Interviewer: The surface to be covered is a patch of helices and loops on an archaeal MIP18 family-like domain-containing protein, and the binder is a nanobody.

The target sequence is: MSGGAMSEKKRRASLLQVASLLKAWPEPHGQNELNIKAVDLNDGLLRIAIEPSRSQCPCCLLDLAYLRTKLAKKKGIDNVHIEVMGVPAANRWTKSLNR

The starting nanobody is: QVQLQESGGGLVQAGGSLRLSCAASGRTEGILAIGWFRQAPGTEREFVAAIMVEDEFEYYADSVKGRFTISIDKAKNTVYLQMNSLKPEDTAVYYCAAFVKYRRHHYYQYWGQGTQVTVSS

Here is the predicted structure of the unmutated complex.
Amino acid sequence: MSGGAMSEKKRRASLLQVASLLKAWPEPHGQNELNIKAVDLNDGLLRIAIEPSRSQCPCCLLDLAYLRTKLAKKKGIDNVHIEVMGVPAANRWTKSLNR
Amino acid sequence: QVQLQESGGGLVQAGGSLRLSCAASGRTEGILAIGWFRQAPGTEREFVAAIMVEDEFEYYADSVKGRFTISIDKAKNTVYLQMNSLKPEDTAVYYCAAFVKYRRHHYYQYWGQGTQVTVSS
């Protein structure tokens, strides 16, 4: 009811802040934005699916770790899960990035 | 710019322990993170562990979680990798890497020369 409407309003506001941060976050080896495939926020858990431009670049993994650090500080976000996709080591990257 | 010196590698029996050190020198004030990677012959270089200097948040490859611990001594600009319960599969050359913010989200990568870790069965 009113609590649910306020929770949904806060969720959307958090998603807007996330979207703004992601749009401004340059891809490390390109001049384009991150290749974001999905964004979802439920009960403070932010899930983001990303396809990196390079499959075996250590700085790409680390840049995503840095992104996770910055996203985790946003209001309304209690935890961040970054799902890596579209590269051979995607599963290992996903497990390394998340606790 | 940044020089990295690894140490602590060697030969150890399975189940044993080793502690690797990575001393960073030079222009270290911009280092975002320091990590460990390893490469066995005929394989791709593989992430092992990293520590974010800003908040000291630790990242681990799934294959080493619970066995390896990364830590940093910021006063000495030295990162340590404590490797416990070593397995023959951990045999590799271990490389220290430092990631320095070059521009917004662009990084220089600096690598050490590597230290051999050999785990005998």

How do they fit together?

Designer: The starting design has no reliable placement on the target. Every structure and binding effect here is computed, not measured. Numbering runs sequentially along each chain, without an antibody scheme, and CDR1, CDR2 and CDR3 are the nanobody's variable loops.

Interviewer: The first step is E58→D/F99→G, in CDR2 and CDR3. What happens?

Designer: It ranks worse than the start. An acid gets shorter and an aromatic ring disappears, but neither design settles convincingly on the target, so contacts offer no explanation.

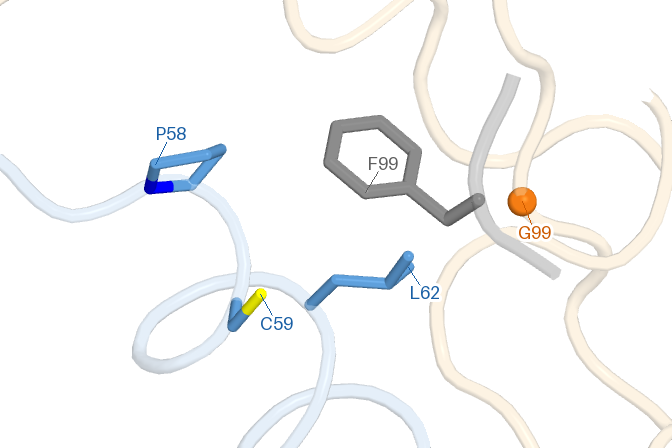
F99→G near target P58, C59 and L62, with the old side chain in gray, the new one in orange and target residues in blue. The close-ups each come from a single predicted structure, whose polar contacts are dashed; the text goes by what most predictions agree on, which may be fewer bonds.

Interviewer: And E58→D/F99→Y, at the same positions?

Designer: This also ranks worse, so the start stays. Tyrosine keeps the ring and adds a hydroxyl, but the placement remains too uncertain to interpret.

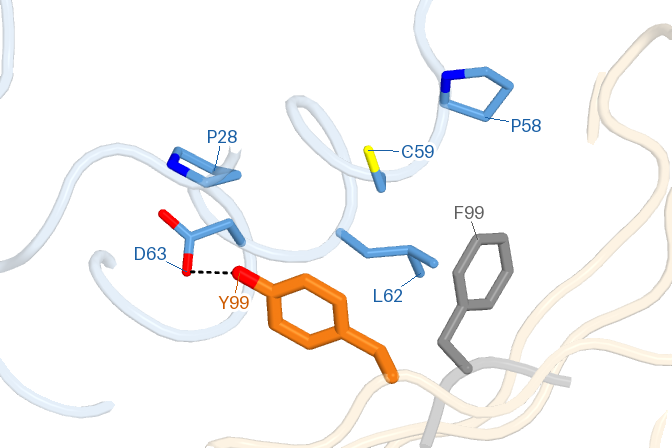
F99→Y near target P28, P58, C59, L62 and D63.

Interviewer: What about F99→L/Y107→R, both in CDR3?

Designer: That is predicted to strengthen binding greatly, and both edits are carried forward. The nanobody now has a well-defined placement. Its L99 rests against target L62, D63 and Y66, along a helix. Its R107 lies against target W25 and Y66, hydrogen-bonds to the P26 backbone and forms a salt bridge with D63. Leucine plausibly fits the helix better than a ring, while arginine brings a positive charge that tyrosine lacks, though their contributions cannot be separated here.

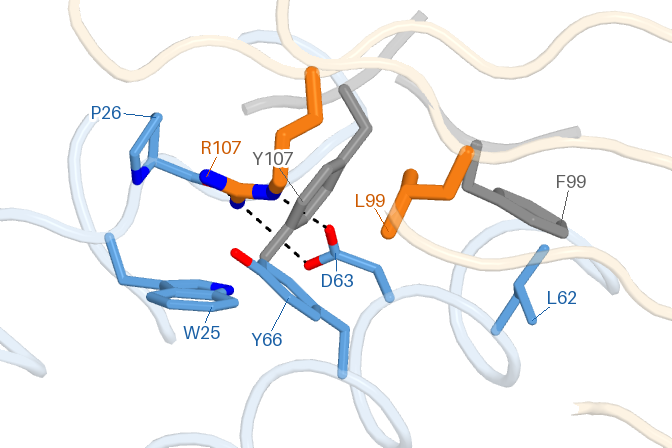
F99→L/Y107→R with target W25, P26, L62, D63 and Y66, the old binder laid onto the new pose.

Interviewer: How does A33→Q/H106→R, in CDR1 and CDR3, compare with that design?

Designer: It ranks far worse and is dropped. Binder A33 sits against target L62 beforehand, and binder H106 only grazes target P26; afterwards there is no dependable placement. Glutamine may crowd a space suited to alanine, but either edit could be responsible.

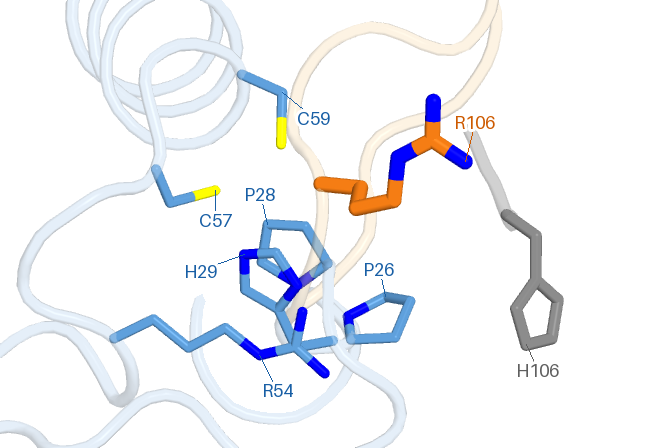
H106→R near target P26, P28, H29 and C59, the variant laid onto the earlier design's pose.

Interviewer: What does H106→R/Q109→V do in CDR3?

Designer: The modelled interface improves, making this the best design so far. Binder R106 merely brushes target H29 and G30. Where binder Q109 lies against target C59 and L62, V109 keeps the C59 contact and hydrogen-bonds through its backbone to target H29. That histidine also gains a backbone-to-backbone hydrogen bond with binder R107 and packing from binder Y108, so the pair seems to seat CDR3 better along the target loop. Since R106 is tolerated here, A33→Q looks the likelier problem in the previous step.

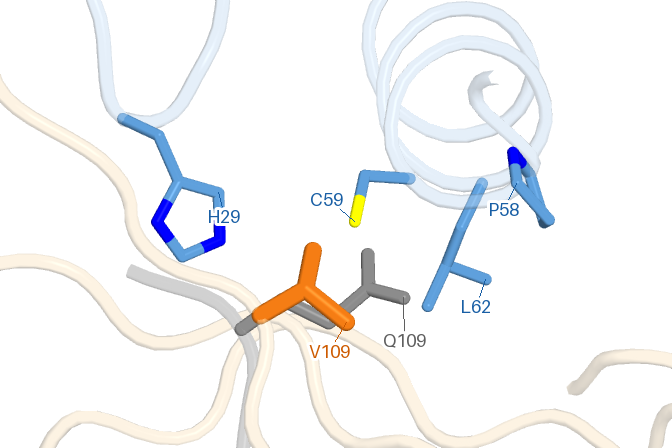
Q109→V with target H29, P58, C59 and L62.

Interviewer: Next is A33→V/Y59→H, in CDR1 and CDR2.

Designer: Binding is predicted to weaken sharply. Binder V33 keeps target L62 and adds Y66. Binder Y59 hydrogen-bonds to target R68, T69 and the A65 backbone, whereas H59 bonds to the backbone of S96 and L97. The salt bridge from binder D55 to target K73 also goes. Histidine may lack tyrosine's reach, or branched valine may shift the fit.

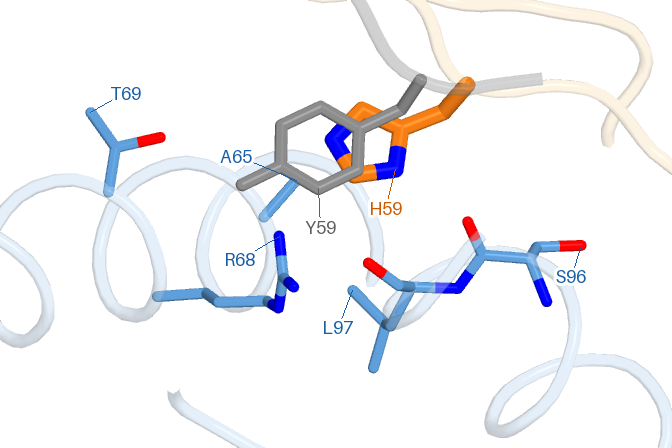
Y59→H with target A65, R68, T69, S96 and L97.

Interviewer: And L32→D/A97→Y, in CDR1 and CDR3?

Designer: It ranks far worse. Binder L32 leans on target Y66 and binder A97 just reaches target L62, but the variant cannot be placed with confidence. A charge replacing hydrophobic packing could be costly, as could a large ring where only a methyl group sat.

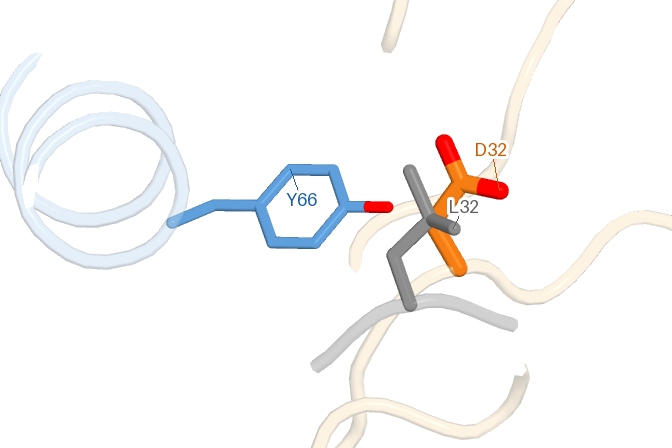
L32→D beside target Y66.

Interviewer: What comes of L32→Y/Y108→N, in those same loops?

Designer: The modelled interface deteriorates badly. Binder Y32 keeps target Y66 and even adds a hydrogen bond to D63. However, binder N108 only skims target P28, giving up the ring's packing against H29, and contacts from binder A33, M52 and D55 are lost. New packing elsewhere on target L62 apparently does not compensate.

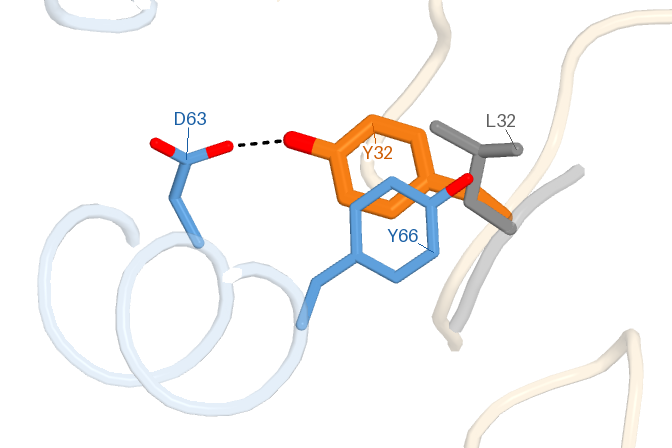
L32→Y with target D63 and Y66.

Interviewer: R107→Y/Y108→R swaps neighbours in CDR3. How does it fare?

Designer: It ranks far worse than the best design so far. Binder Y107 rests on target W25 and P26 but lacks the D63 salt bridge and the hydrogen bonds to P26 and H29. Binder R108 finds no lasting partner. The loop's net charge is unchanged, which suggests that where the charge sits is what matters.

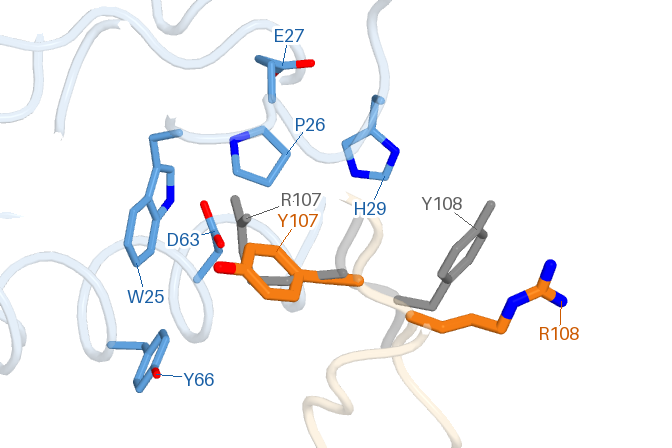
R107→Y/Y108→R with target W25, P26, H29, D63 and Y66.

Interviewer: What about F57→Q/R107→V, in CDR2 and CDR3?

Designer: The pair is predicted to weaken binding greatly, and the placement becomes uncertain. It removes the binder ring lying against target R99, along with the arginine linking target D63 to the P26 loop. Short, uncharged valine cannot supply that link, though the lost ring may matter too.

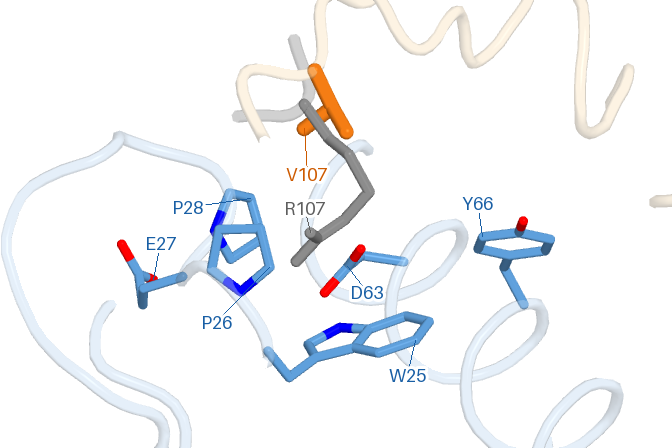
R107→V with target W25, P26, D63 and Y66.

Interviewer: And G35→S/H105→N, in CDR1 and CDR3?

Designer: The ranking is essentially unchanged, so neither is kept. Both positions start with only glancing contacts. Binder S35 now sits against target L62, and binder N105 hydrogen-bonds to the target A24 backbone. Meanwhile binder A33 loses target L62, and binder R107 and Y108 lose their hold on target H29. Gains and losses seem to cancel.

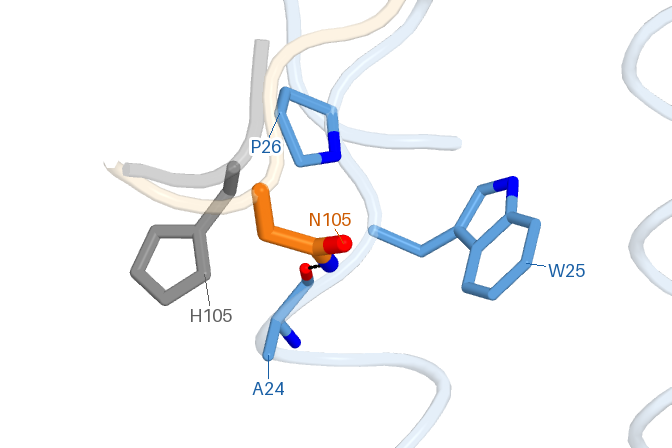
H105→N with target A24, W25 and P26.

Interviewer: How about D55→G/R107→K, in CDR2 and CDR3?

Designer: That ranks worse. Binder K107 preserves the salt bridge to target D63 and the hydrogen bond to P26, but trades packing against W25 and Y66 for P28, and the H29 contacts go. Arginine's flat tip may suit those rings better. Glycine also removes the salt bridge to target K73, so lysine cannot take all the blame.

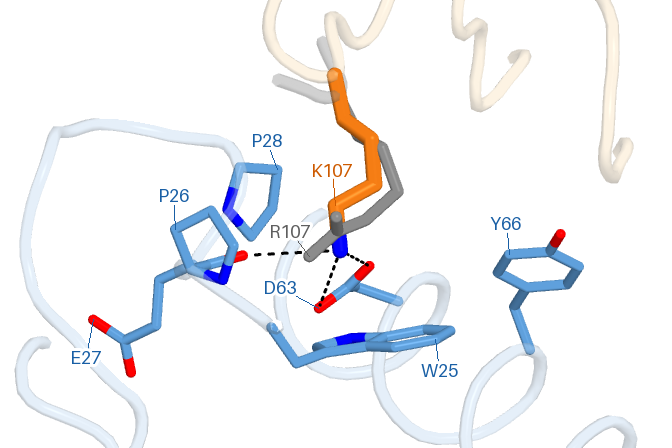
R107→K with target W25, P26, P28, D63 and Y66.

Interviewer: What follows from A50→D/L99→G, also in CDR2 and CDR3?

Designer: Predicted binding weakens drastically, with no trustworthy placement left. Binder A50 lies at the edge of target L62, probably a poor neighbour for an acid. Glycine at 99 strips away the side chain covering target L62, D63 and Y66, and may loosen the loop.

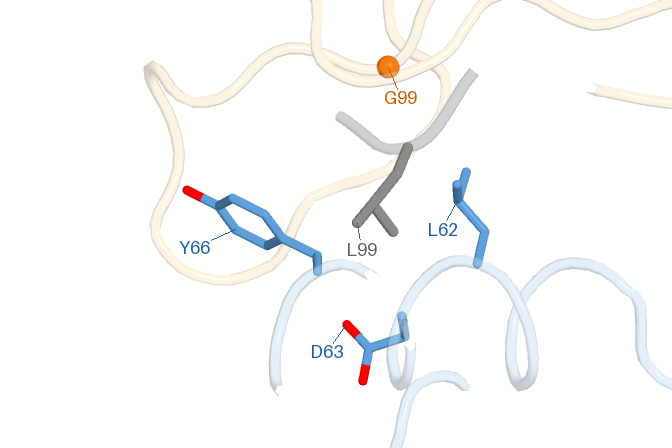
L99→G with target L62, D63 and Y66.

Interviewer: And L32→H/L99→M, in CDR1 and CDR3?

Designer: This ranks far worse. Both new side chains keep the same target partners, Y66 for binder H32 and L62, D63 and Y66 for binder M99, so the local contacts don't explain it. Elsewhere, binder A33, M52 and D55 lose contacts while F37 and E54 gain them, perhaps reflecting a shifted fit.

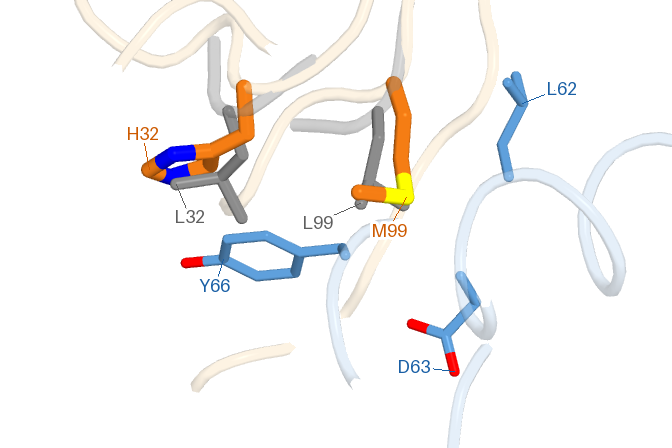
L32→H/L99→M with target L62, D63 and Y66.

Interviewer: What does A33→Q/F57→I do, in CDR1 and CDR2?

Designer: The modelled interface deteriorates severely. Binder I57 still meets target R99, and binder Q33 both touches target L62 and hydrogen-bonds to its backbone. But binder L99 loses that leucine, and binder Y59 loses its bond to target A65 and its packing against R68. Every step enlarging position 33 has ranked far worse, suggesting limited room, although each includes another edit.

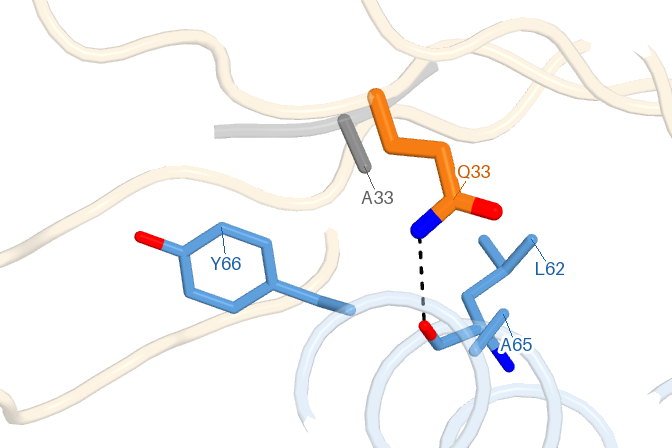
A33→Q with target L62, A65 and Y66.

Interviewer: How does E56→G/V109→L, in CDR2 and CDR3, turn out?

Designer: It is predicted to weaken binding. Binder position 56 has no persistent contact either way. Binder L109 still meets target C59, but its backbone bond to H29 disappears, as do the contacts of binder R107 and Y108 with that histidine and of binder W111 with target C59. The larger leucine may nudge CDR3 out of line.

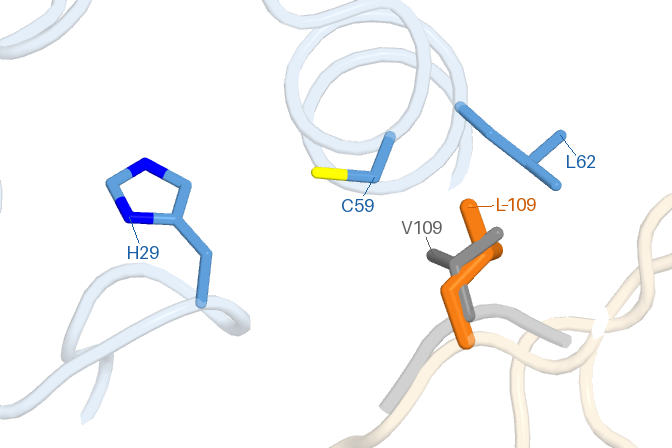
V109→L with target H29, C59 and L62.

Interviewer: And Y59→S/R107→S, in the same loops?

Designer: It ranks far worse and has no convincing placement. Serine keeps a hydroxyl but is probably too short to span target A65, R68, T69 and L97 as binder Y59 does. Nor can it replace the salt bridge from binder R107 to target D63.

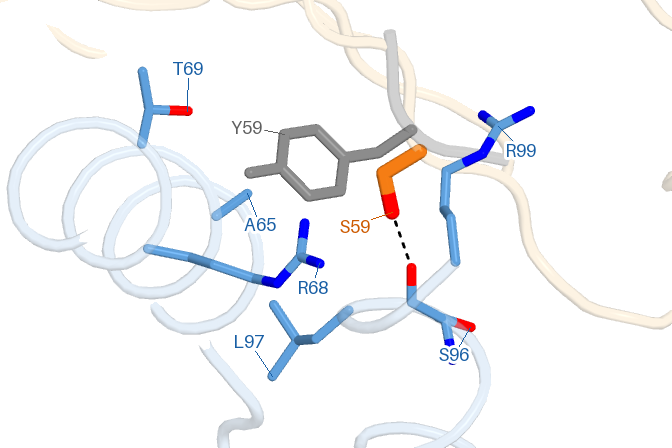
Y59→S with target A65, R68, T69 and L97.

Interviewer: Which design is best overall?

Designer: The one carrying F99→L/H106→R/Y107→R/Q109→V, which ranks far better than the start and has a confidently predicted interface.

Its sequence is: QVQLQESGGGLVQAGGSLRLSCAASGRTEGILAIGWFRQAPGTEREFVAAIMVEDEFEYYADSVKGRFTISIDKAKNTVYLQMNSLKPEDTAVYYCAALVKYRRHRRYVYWGQGTQVTVSS

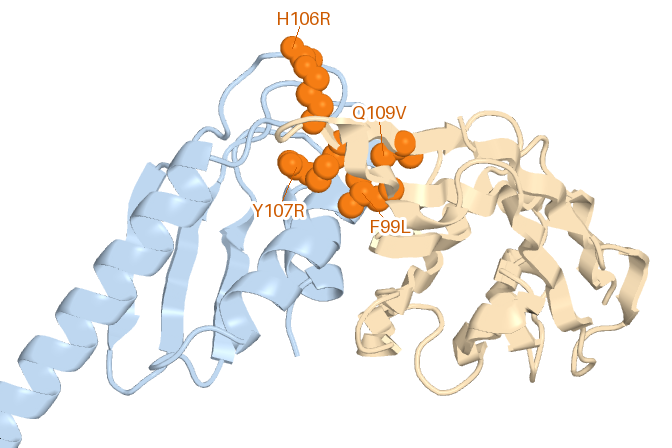
The whole final complex, with the target in pale blue, the binder in pale orange and side chains that differ from the start as orange spheres.

Interviewer: What does this target want from a binder?

Designer: The predictions favor compact hydrophobic side chains over target L62 and Y66: leucine at binder 32 and 99, and alanine at 33. They favor arginine at binder 107, pairing with target D63 while lying against W25 and Y66, followed by tyrosine at 108 and valine at 109, with the CDR3 backbone bonded to target H29.

In CDR2, they favor tyrosine at 59, with the reach to hydrogen-bond to target A65, R68 and T69. Binder M52 covers that same helix, the acids at 54 and 55 face target K73, and binder F57 meets target R99. The framework contributes too, with binder F37, F47 and W111 around target P58, C59 and L61.

Because the edits come in pairs, each preference is an inference. Still, the predictions argue against enlarging binder 33 or 109, putting acids beside target L62 or Y66, and shortening binder 59, 99 or 107. They favor preserving this arrangement over adding a hydrogen bond that disturbs it.